# Side-chain mutations in a minibinder for acetyl-CoA carboxylase

The target was acetyl-CoA carboxylase from the Terrabacteria group, possibly a single domain of it.

Target sequence: MNSDIEIIKGRLTRLFKRRPKTRYWLMLTNDTYDQTYNLFFYSQRANERLQSVPLHKLAHYDLADLEKLLKALRQDIKLTIEFVGFTGERWPASQKLIQRKRVPLE

Starting binder: MLLRRESDNFVVIVRRRPDGSLQIKFMRRRDDVVLAPLFIPRSQALGRGITFVAEPDTQTVTIPIRSGSIEVVLFPERDDIVRR

Folding the sequences together gives this model.
């Protein structure tokens, strides 16, 4: 957990450069087939193509560990995190839904 | 698994998720790094007609969807993916 946080923070420092008219966010994916949680850094400047860069594959595939990791990560990182692959799942401690259900049309 | 396609530099895996959406996973072969996946909601998912073009400097994956197509460009020597 501490190693994951240090790697994520270090890589974000290298990638996150404030640019005008640019949106930044993170995507955290639950790959149930490979049993991995993966984090990606996304950027999109207005009127430009979406770019994404792999940030880190988490050391553990456990939802309670993920909840603790994200709580700690939030102390230093304020970027929005979009969760994908967690349909219907709730955080073990808070019991809140992780991901809004996807509608038929977006 | 709907599709697995391999080139010299990348593996592309297409899977249908339980909610009916498609996950398109890209992996770089040299170090097994997972690149940013593409998620296609069920309302847009066709699940067929995916094409692959490998060139010396890029690999382009084109994914048909109901409203058109999505193009993903992969670079053997870079970590980033360019979409659309």
């Amino acid at each position: 957990m501490n190693s994951d946080i240090e790697i994520i923070k270090g890589r974000l420092t290298r990638l996150f450069k404030r640019r005008p008219k640019t949106r930044y966010w993170l995507m955290l994916t639950n790959d149930t087939y490979d049993q991995t949680y993966n984090l990606f850094f996304y950027s999109q400047r207005a009127n430009e193509r979406l770019q994404s860069v792999p940030l880190h594959k988490l050391a553990h595939y456990d939802l309670a560990d993920l909840e603790k990791l994200l709580k700690a990560l939030r102390q230093d990182i304020k970027l929005t995190i979009e969760f994908v692959g967690f349909t219907g799942e709730r955080w073990p401690a808070s019991q809140k839904l992780i991901q809004r259900k996807r509608v038929p049309l977006e | 698994m709907l599709l697995r396609r391999e080139s010299d530099n990348f593996v592309v895996i297409v899977r249908r998720r339980p909610d009916g959406s498609l996950q398109i996973k890209f992996m770089r072969r040299r170090d097994d790094v997972v690149l940013a996946p593409l998620f296609i909601p069920r309302s847009q998912a066709l699940g067929r007609g995916i094409t692959f073009v490998a060139e010396p400097d890029t690999q382009t994956v084109t994914i048909p969807i109901r409203s058109g197509s999505i193009e993903v460009v992969l670079f053997p020597e870079r970590d980033d993916i360019v979409r659309r």

All structures and outcomes here were computed, so each ranking reflects a predicted score and not a measurement.

## Round 1: methionine in place of Pro37

Methionine in place of Pro37, in the binder's fourth strand, ranked better than the start. Proline had rested against the target's Thr29 and Phe40. Methionine kept both, reached Asp31 as well, and hydrogen-bonded to target Tyr42 through its backbone. Its longer, flexible side chain probably covered this patch more fully, although the binder also shifted and exchanged other contacts. This variant became the template, the design on which further mutations were made.

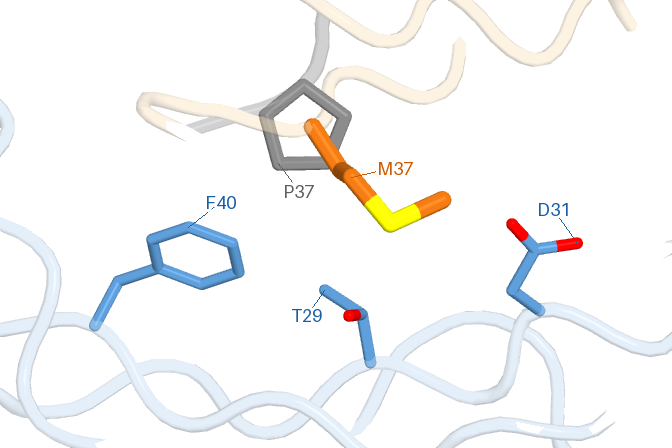
Methionine (orange) in place of Pro37 (gray), with target Thr29, Asp31 and Phe40 (blue). In every panel, a dashed line is a polar contact in that particular model; the text counts only contacts that most of the models share.

## Round 2: leucine in place of Asp80

Leucine in place of Asp80, in the binder's eighth strand, came out far ahead in the prediction. Aspartate had only grazed target Arg14, whereas leucine lay against target Gln51. A nonpolar side chain is cheaper to bury than a carboxylate, which may explain the gain. The pose shifted too, bringing binder Val33 and Val34 onto target Pro54 and Asn38 while some hydrogen bonds disappeared, including the one to target Tyr42. Leu80 joined the template.

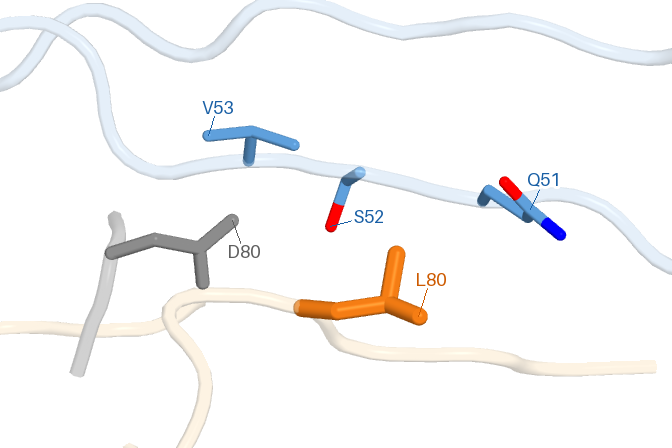
Leucine in place of Asp80, old binder overlaid on the new pose, with target Gln51, Ser52 and Val53.

## Round 3: glutamate in place of Val82

With glutamate in place of Val82, on the same strand, the binder ranked far lower than the template. Valine had packed against target Arg49. Glutamate formed no salt bridge with that arginine and merely brushed target Arg11 in a shifted pose. This suggested that Arg49 served the position as a packing surface more than as a charge. Valine stayed.

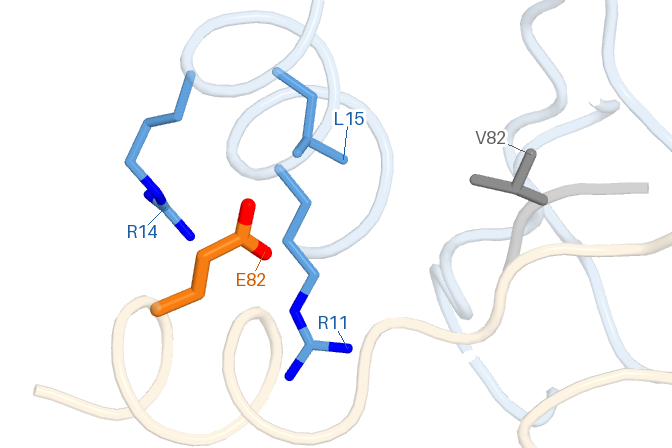
Glutamate in place of Val82, poses overlaid, with target Arg11, Arg14 and Leu15.

## Round 4: lysine in place of Met37

The predicted effect of lysine in place of the binder's Met37 was negative. The packing against target Thr29, Asp31 and Phe40 gave way to a salt bridge with target Asp34 and a backbone hydrogen bond to target Asn38, and the binder sat in a different pose. The ion pair apparently could not make up for the lost fit, and methionine was retained.

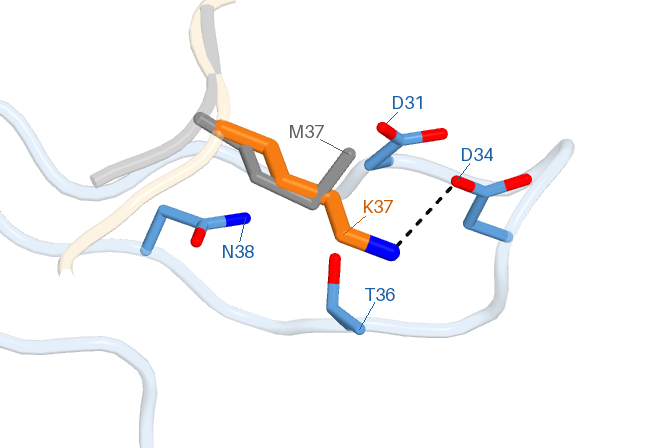
Lysine in place of Met37, poses overlaid, with target Asp31, Asp34, Thr36 and Asn38.

## Round 5: asparagine in place of Met37

Asparagine in place of Met37 was inferior by the score and was dropped. It still met the target's Thr29 and Phe40 but no longer Asp31, and binder Arg17 lost its hold on target Asn30 and Gly85. Taken with proline and lysine, the result suggested that this position needed both reach and nonpolar character.

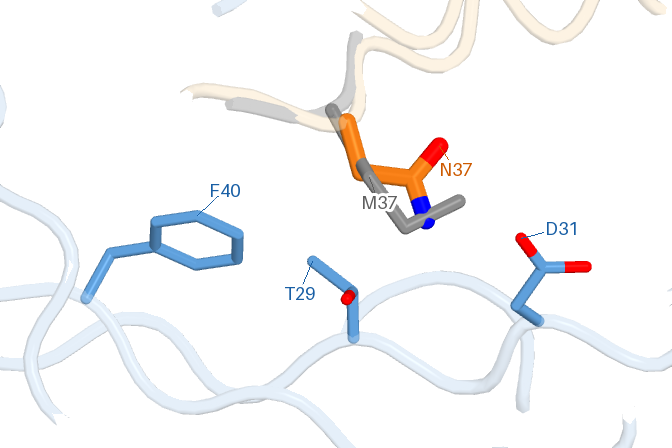
Asparagine in place of Met37, with target Thr29, Asp31 and Phe40.

## Round 6: glutamine in place of Ile81

Glutamine in place of Ile81, in the binder's eighth strand, ranked far worse. In the template, isoleucine had shared a main-chain hydrogen bond with target Ser52. Glutamine made no lasting contact, and the binder shifted. Either residue can offer the same backbone bond, so the cause was probably indirect: β-branched isoleucine favors the extended shape that strand pairing requires. Ile81 remained.

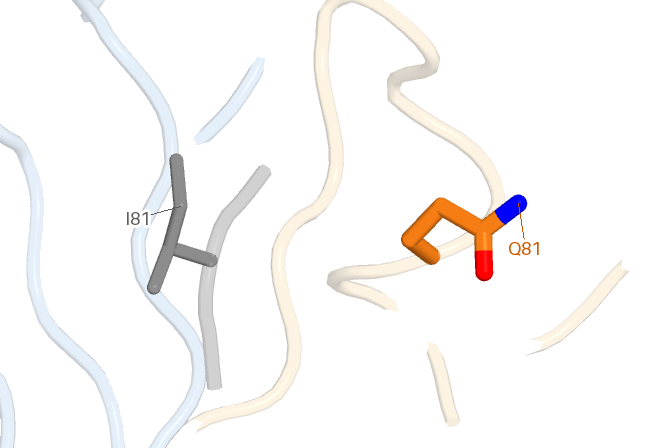
Glutamine in place of Ile81, poses overlaid, with no target residue near enough to draw.

## Round 7: tyrosine in place of Phe39

Tyrosine in place of Phe39, in the binder's fourth strand, came out behind in the prediction. Phenylalanine had covered target Thr29, Val84 and Gly85, but tyrosine missed Gly85. Binder Arg17 also lost its hydrogen bonds to the target backbone at Asn30 and Gly85. The added hydroxyl may have been hard to accommodate there, and the template did not change.

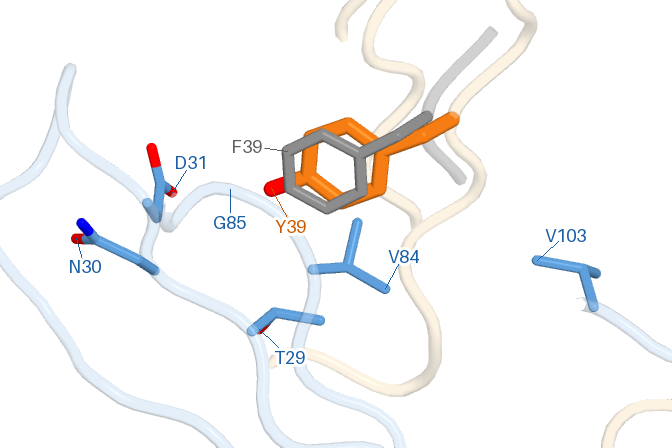
Tyrosine in place of Phe39, with target residues including Thr29, Asn30, Val84 and Gly85.

## Round 8: histidine in place of Phe39

For histidine in place of Phe39, the predicted effect was strongly negative. Of phenylalanine's target partners only Val84 remained, and binder Arg17 again lost its hydrogen bonds. A new salt bridge from binder Arg15 to target Asp34 did not offset this. The smaller, more polar ring seemed a poor cover for the patch and was not kept.

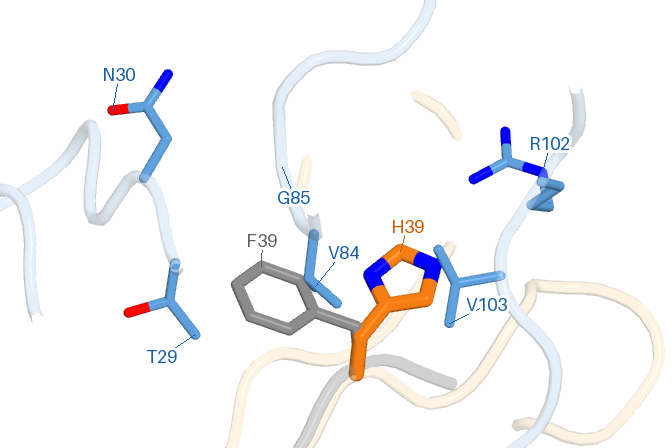
Histidine in place of Phe39, with target residues including Thr29, Val84 and Gly85.

## Round 9: glutamine in place of Lys25

Glutamine in place of Lys25, in the binder's third strand, ranked lower. Lysine had formed salt bridges with the target's Asp31 and Asp34, while neutral glutamine offered only a hydrogen bond to Asp34. Although binder Arg15 picked up a salt bridge to that aspartate, the acidic pair appeared to favor a positive charge at position 25 itself. Lysine stayed.

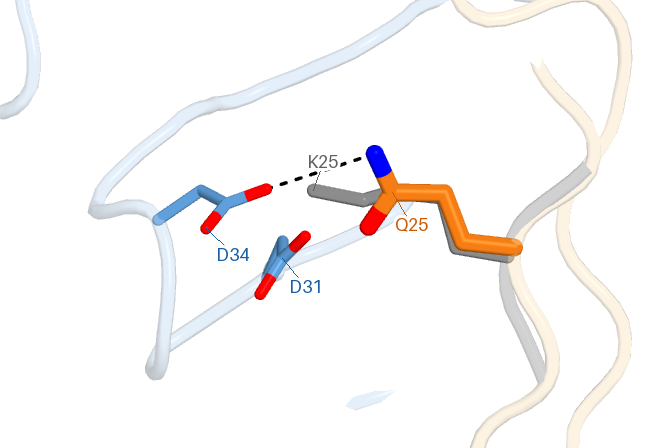
Glutamine in place of Lys25, with target Asp31 and Asp34.

## Round 10: tyrosine in place of Pro18

Tyrosine in place of Pro18, in a binder loop, left the ranking essentially unchanged. Proline had only skimmed target Tyr33, and the new ring found no stable partner, so there was apparently little to lose or gain. The mutation was not carried forward.

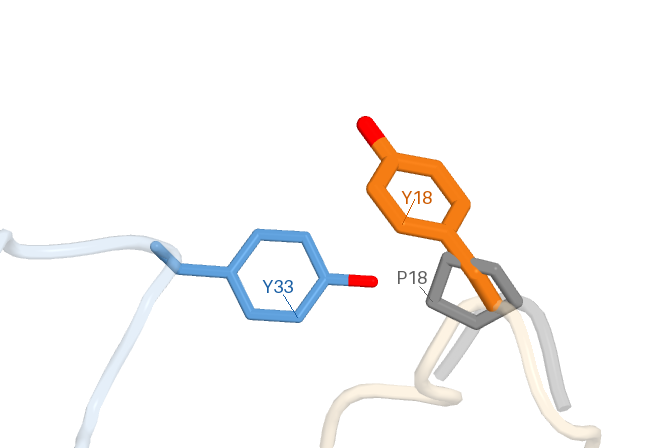
Tyrosine in place of Pro18, with target Tyr33.

## Round 11: lysine in place of Phe39

Lysine in place of the binder's Phe39 was far inferior by the score. It touched target Val84 and hydrogen-bonded to target Thr87, but gave up Thr29 and Gly85, and binder Arg17 came away once more. Both replacements that lost target Thr29 fared worse than tyrosine, which kept it, pointing to a need for a broad nonpolar ring. Phenylalanine was retained.

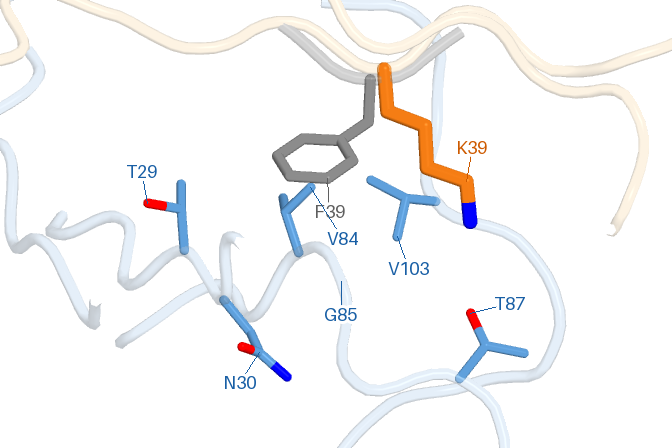
Lysine in place of Phe39, with target residues including Thr29, Val84, Gly85 and Thr87.

## Round 12: asparagine in place of Asp19

Asparagine in place of Asp19, in a binder loop, ranked about level with the template and was not adopted. Both side chains made only glancing contact with target Thr87, so the charge here seemed to matter little.

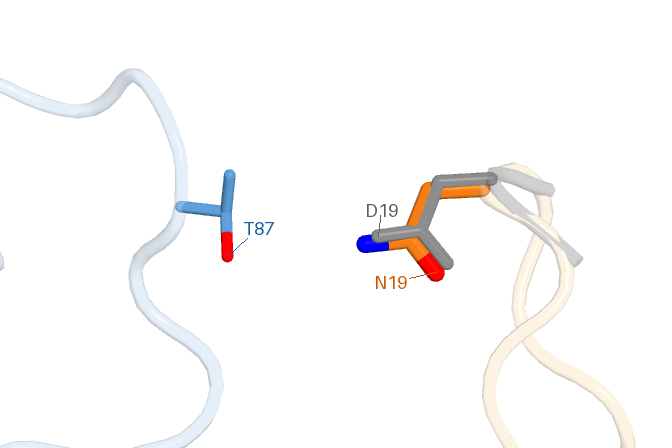
Asparagine in place of Asp19, with target Thr87.

## Round 13: alanine in place of Asp79

Alanine in place of Asp79, in the binder's eighth strand, ranked higher. Aspartate had leaned on target Pro54, whereas alanine paired backbone to backbone with target Ser52. Binder Leu35 gained a backbone hydrogen bond to that serine and packing against Pro54, and binder Arg78 hydrogen-bonded to target Gln51. Removing a charge from beside the nonpolar proline ring plausibly let the strands settle together. Ala79 entered the template.

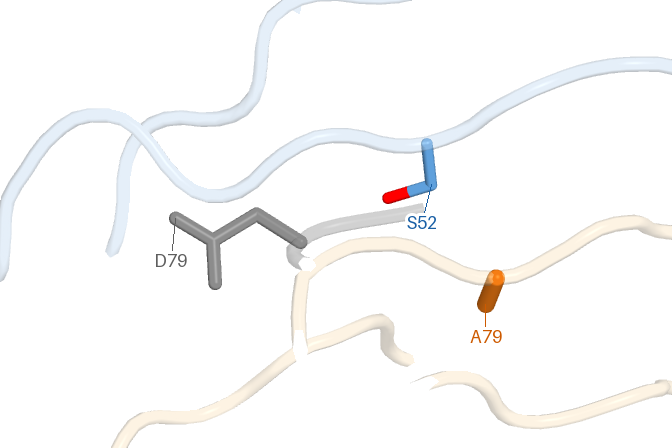
Alanine in place of Asp79, poses overlaid, with target Ser52.

## Round 14: glutamine in place of Ile65

The predicted effect of glutamine in place of Ile65, in a binder loop, was roughly neutral. Isoleucine had made no persistent contact, and glutamine scarcely reached target Leu105. Binder Met37 lost its contact with target Phe40, and the contacts did not explain why this carried no evident cost. The template stood.

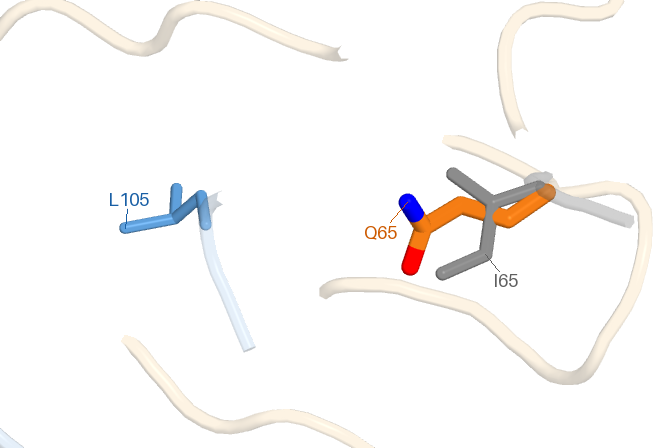
Glutamine in place of Ile65, with target Leu105.

## Round 15: valine in place of Ile65

Valine in place of Ile65 came out about even and was set aside. Like glutamine, it only brushed target Leu105. With polar and nonpolar replacements both tolerated, the position appeared peripheral.

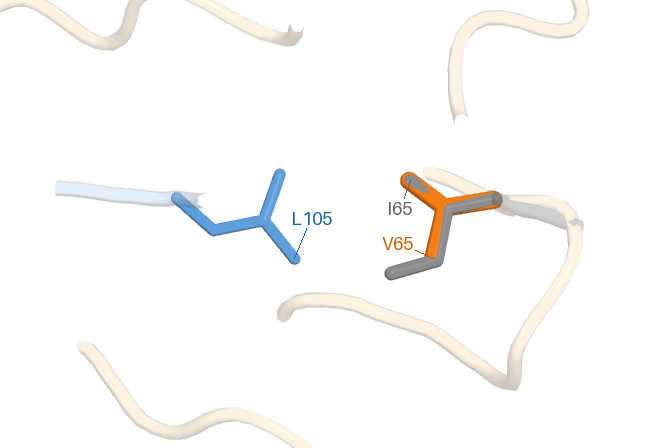
Valine in place of Ile65, with target Leu105.

## Round 16: isoleucine in place of Val33

Isoleucine in place of Val33, in another binder loop, ranked much the same as the template. Both residues rested on target Pro54, and the extra carbon apparently added nothing useful. Valine was kept.

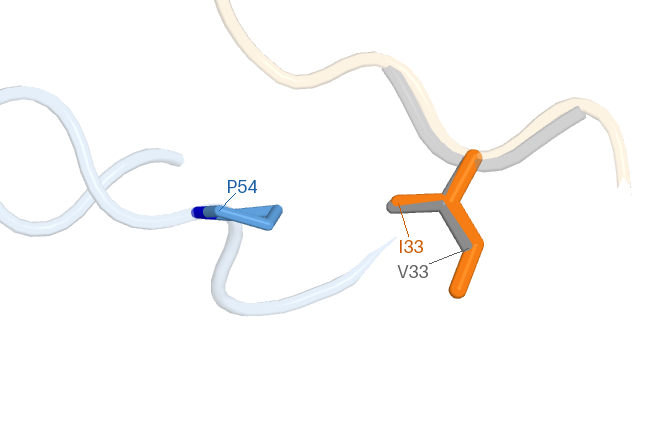
Isoleucine in place of Val33, with target Pro54.

## The final design and what the target favored

The best design of the series carried methionine in place of Pro37, alanine in place of Asp79 and leucine in place of Asp80. It ranked far better than the start, and its interface was predicted with confidence.

Final binder: MLLRRESDNFVVIVRRRPDGSLQIKFMRRRDDVVLAMLFIPRSQALGRGITFVAEPDTQTVTIPIRSGSIEVVLFPERALIVRR

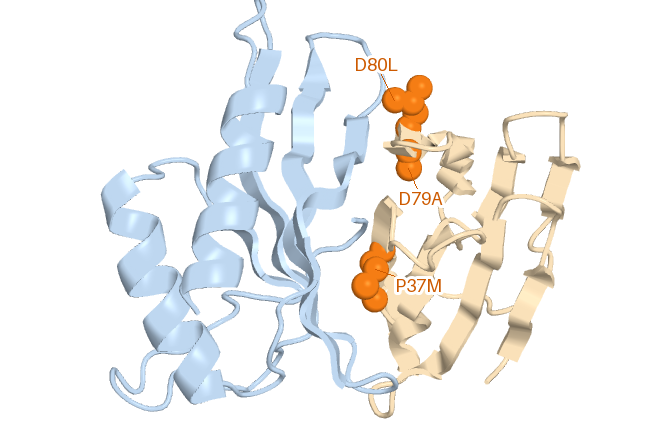
The final complex, with the target pale blue, the binder pale orange and side chains that differ from the start as orange spheres.

On the binder's fourth strand, the predictions favored a long nonpolar side chain at position 37, against target Thr29, Asp31 and Phe40, and phenylalanine at 39, over target Thr29, Val84 and Gly85. Beside this patch, they favored a positive charge at binder position 25, facing target Asp31 and Asp34.

Along the target's Arg49 to Ser52, they favored an uncharged stretch of binder strand: small alanine at 79 and β-branched isoleucine at 81 for backbone pairing, with leucine at 80 and valine at 82 for packing.

The choices to avoid, by these predictions, were polar or charged side chains at binder positions 37, 39 and 79 to 82, proline at 37, and loss of the charge at 25. New salt bridges or hydrogen bonds did not rescue variants that disturbed the main packing positions, while binder loop positions 18, 19, 33 and 65 tolerated the mutations tried but gained nothing from them.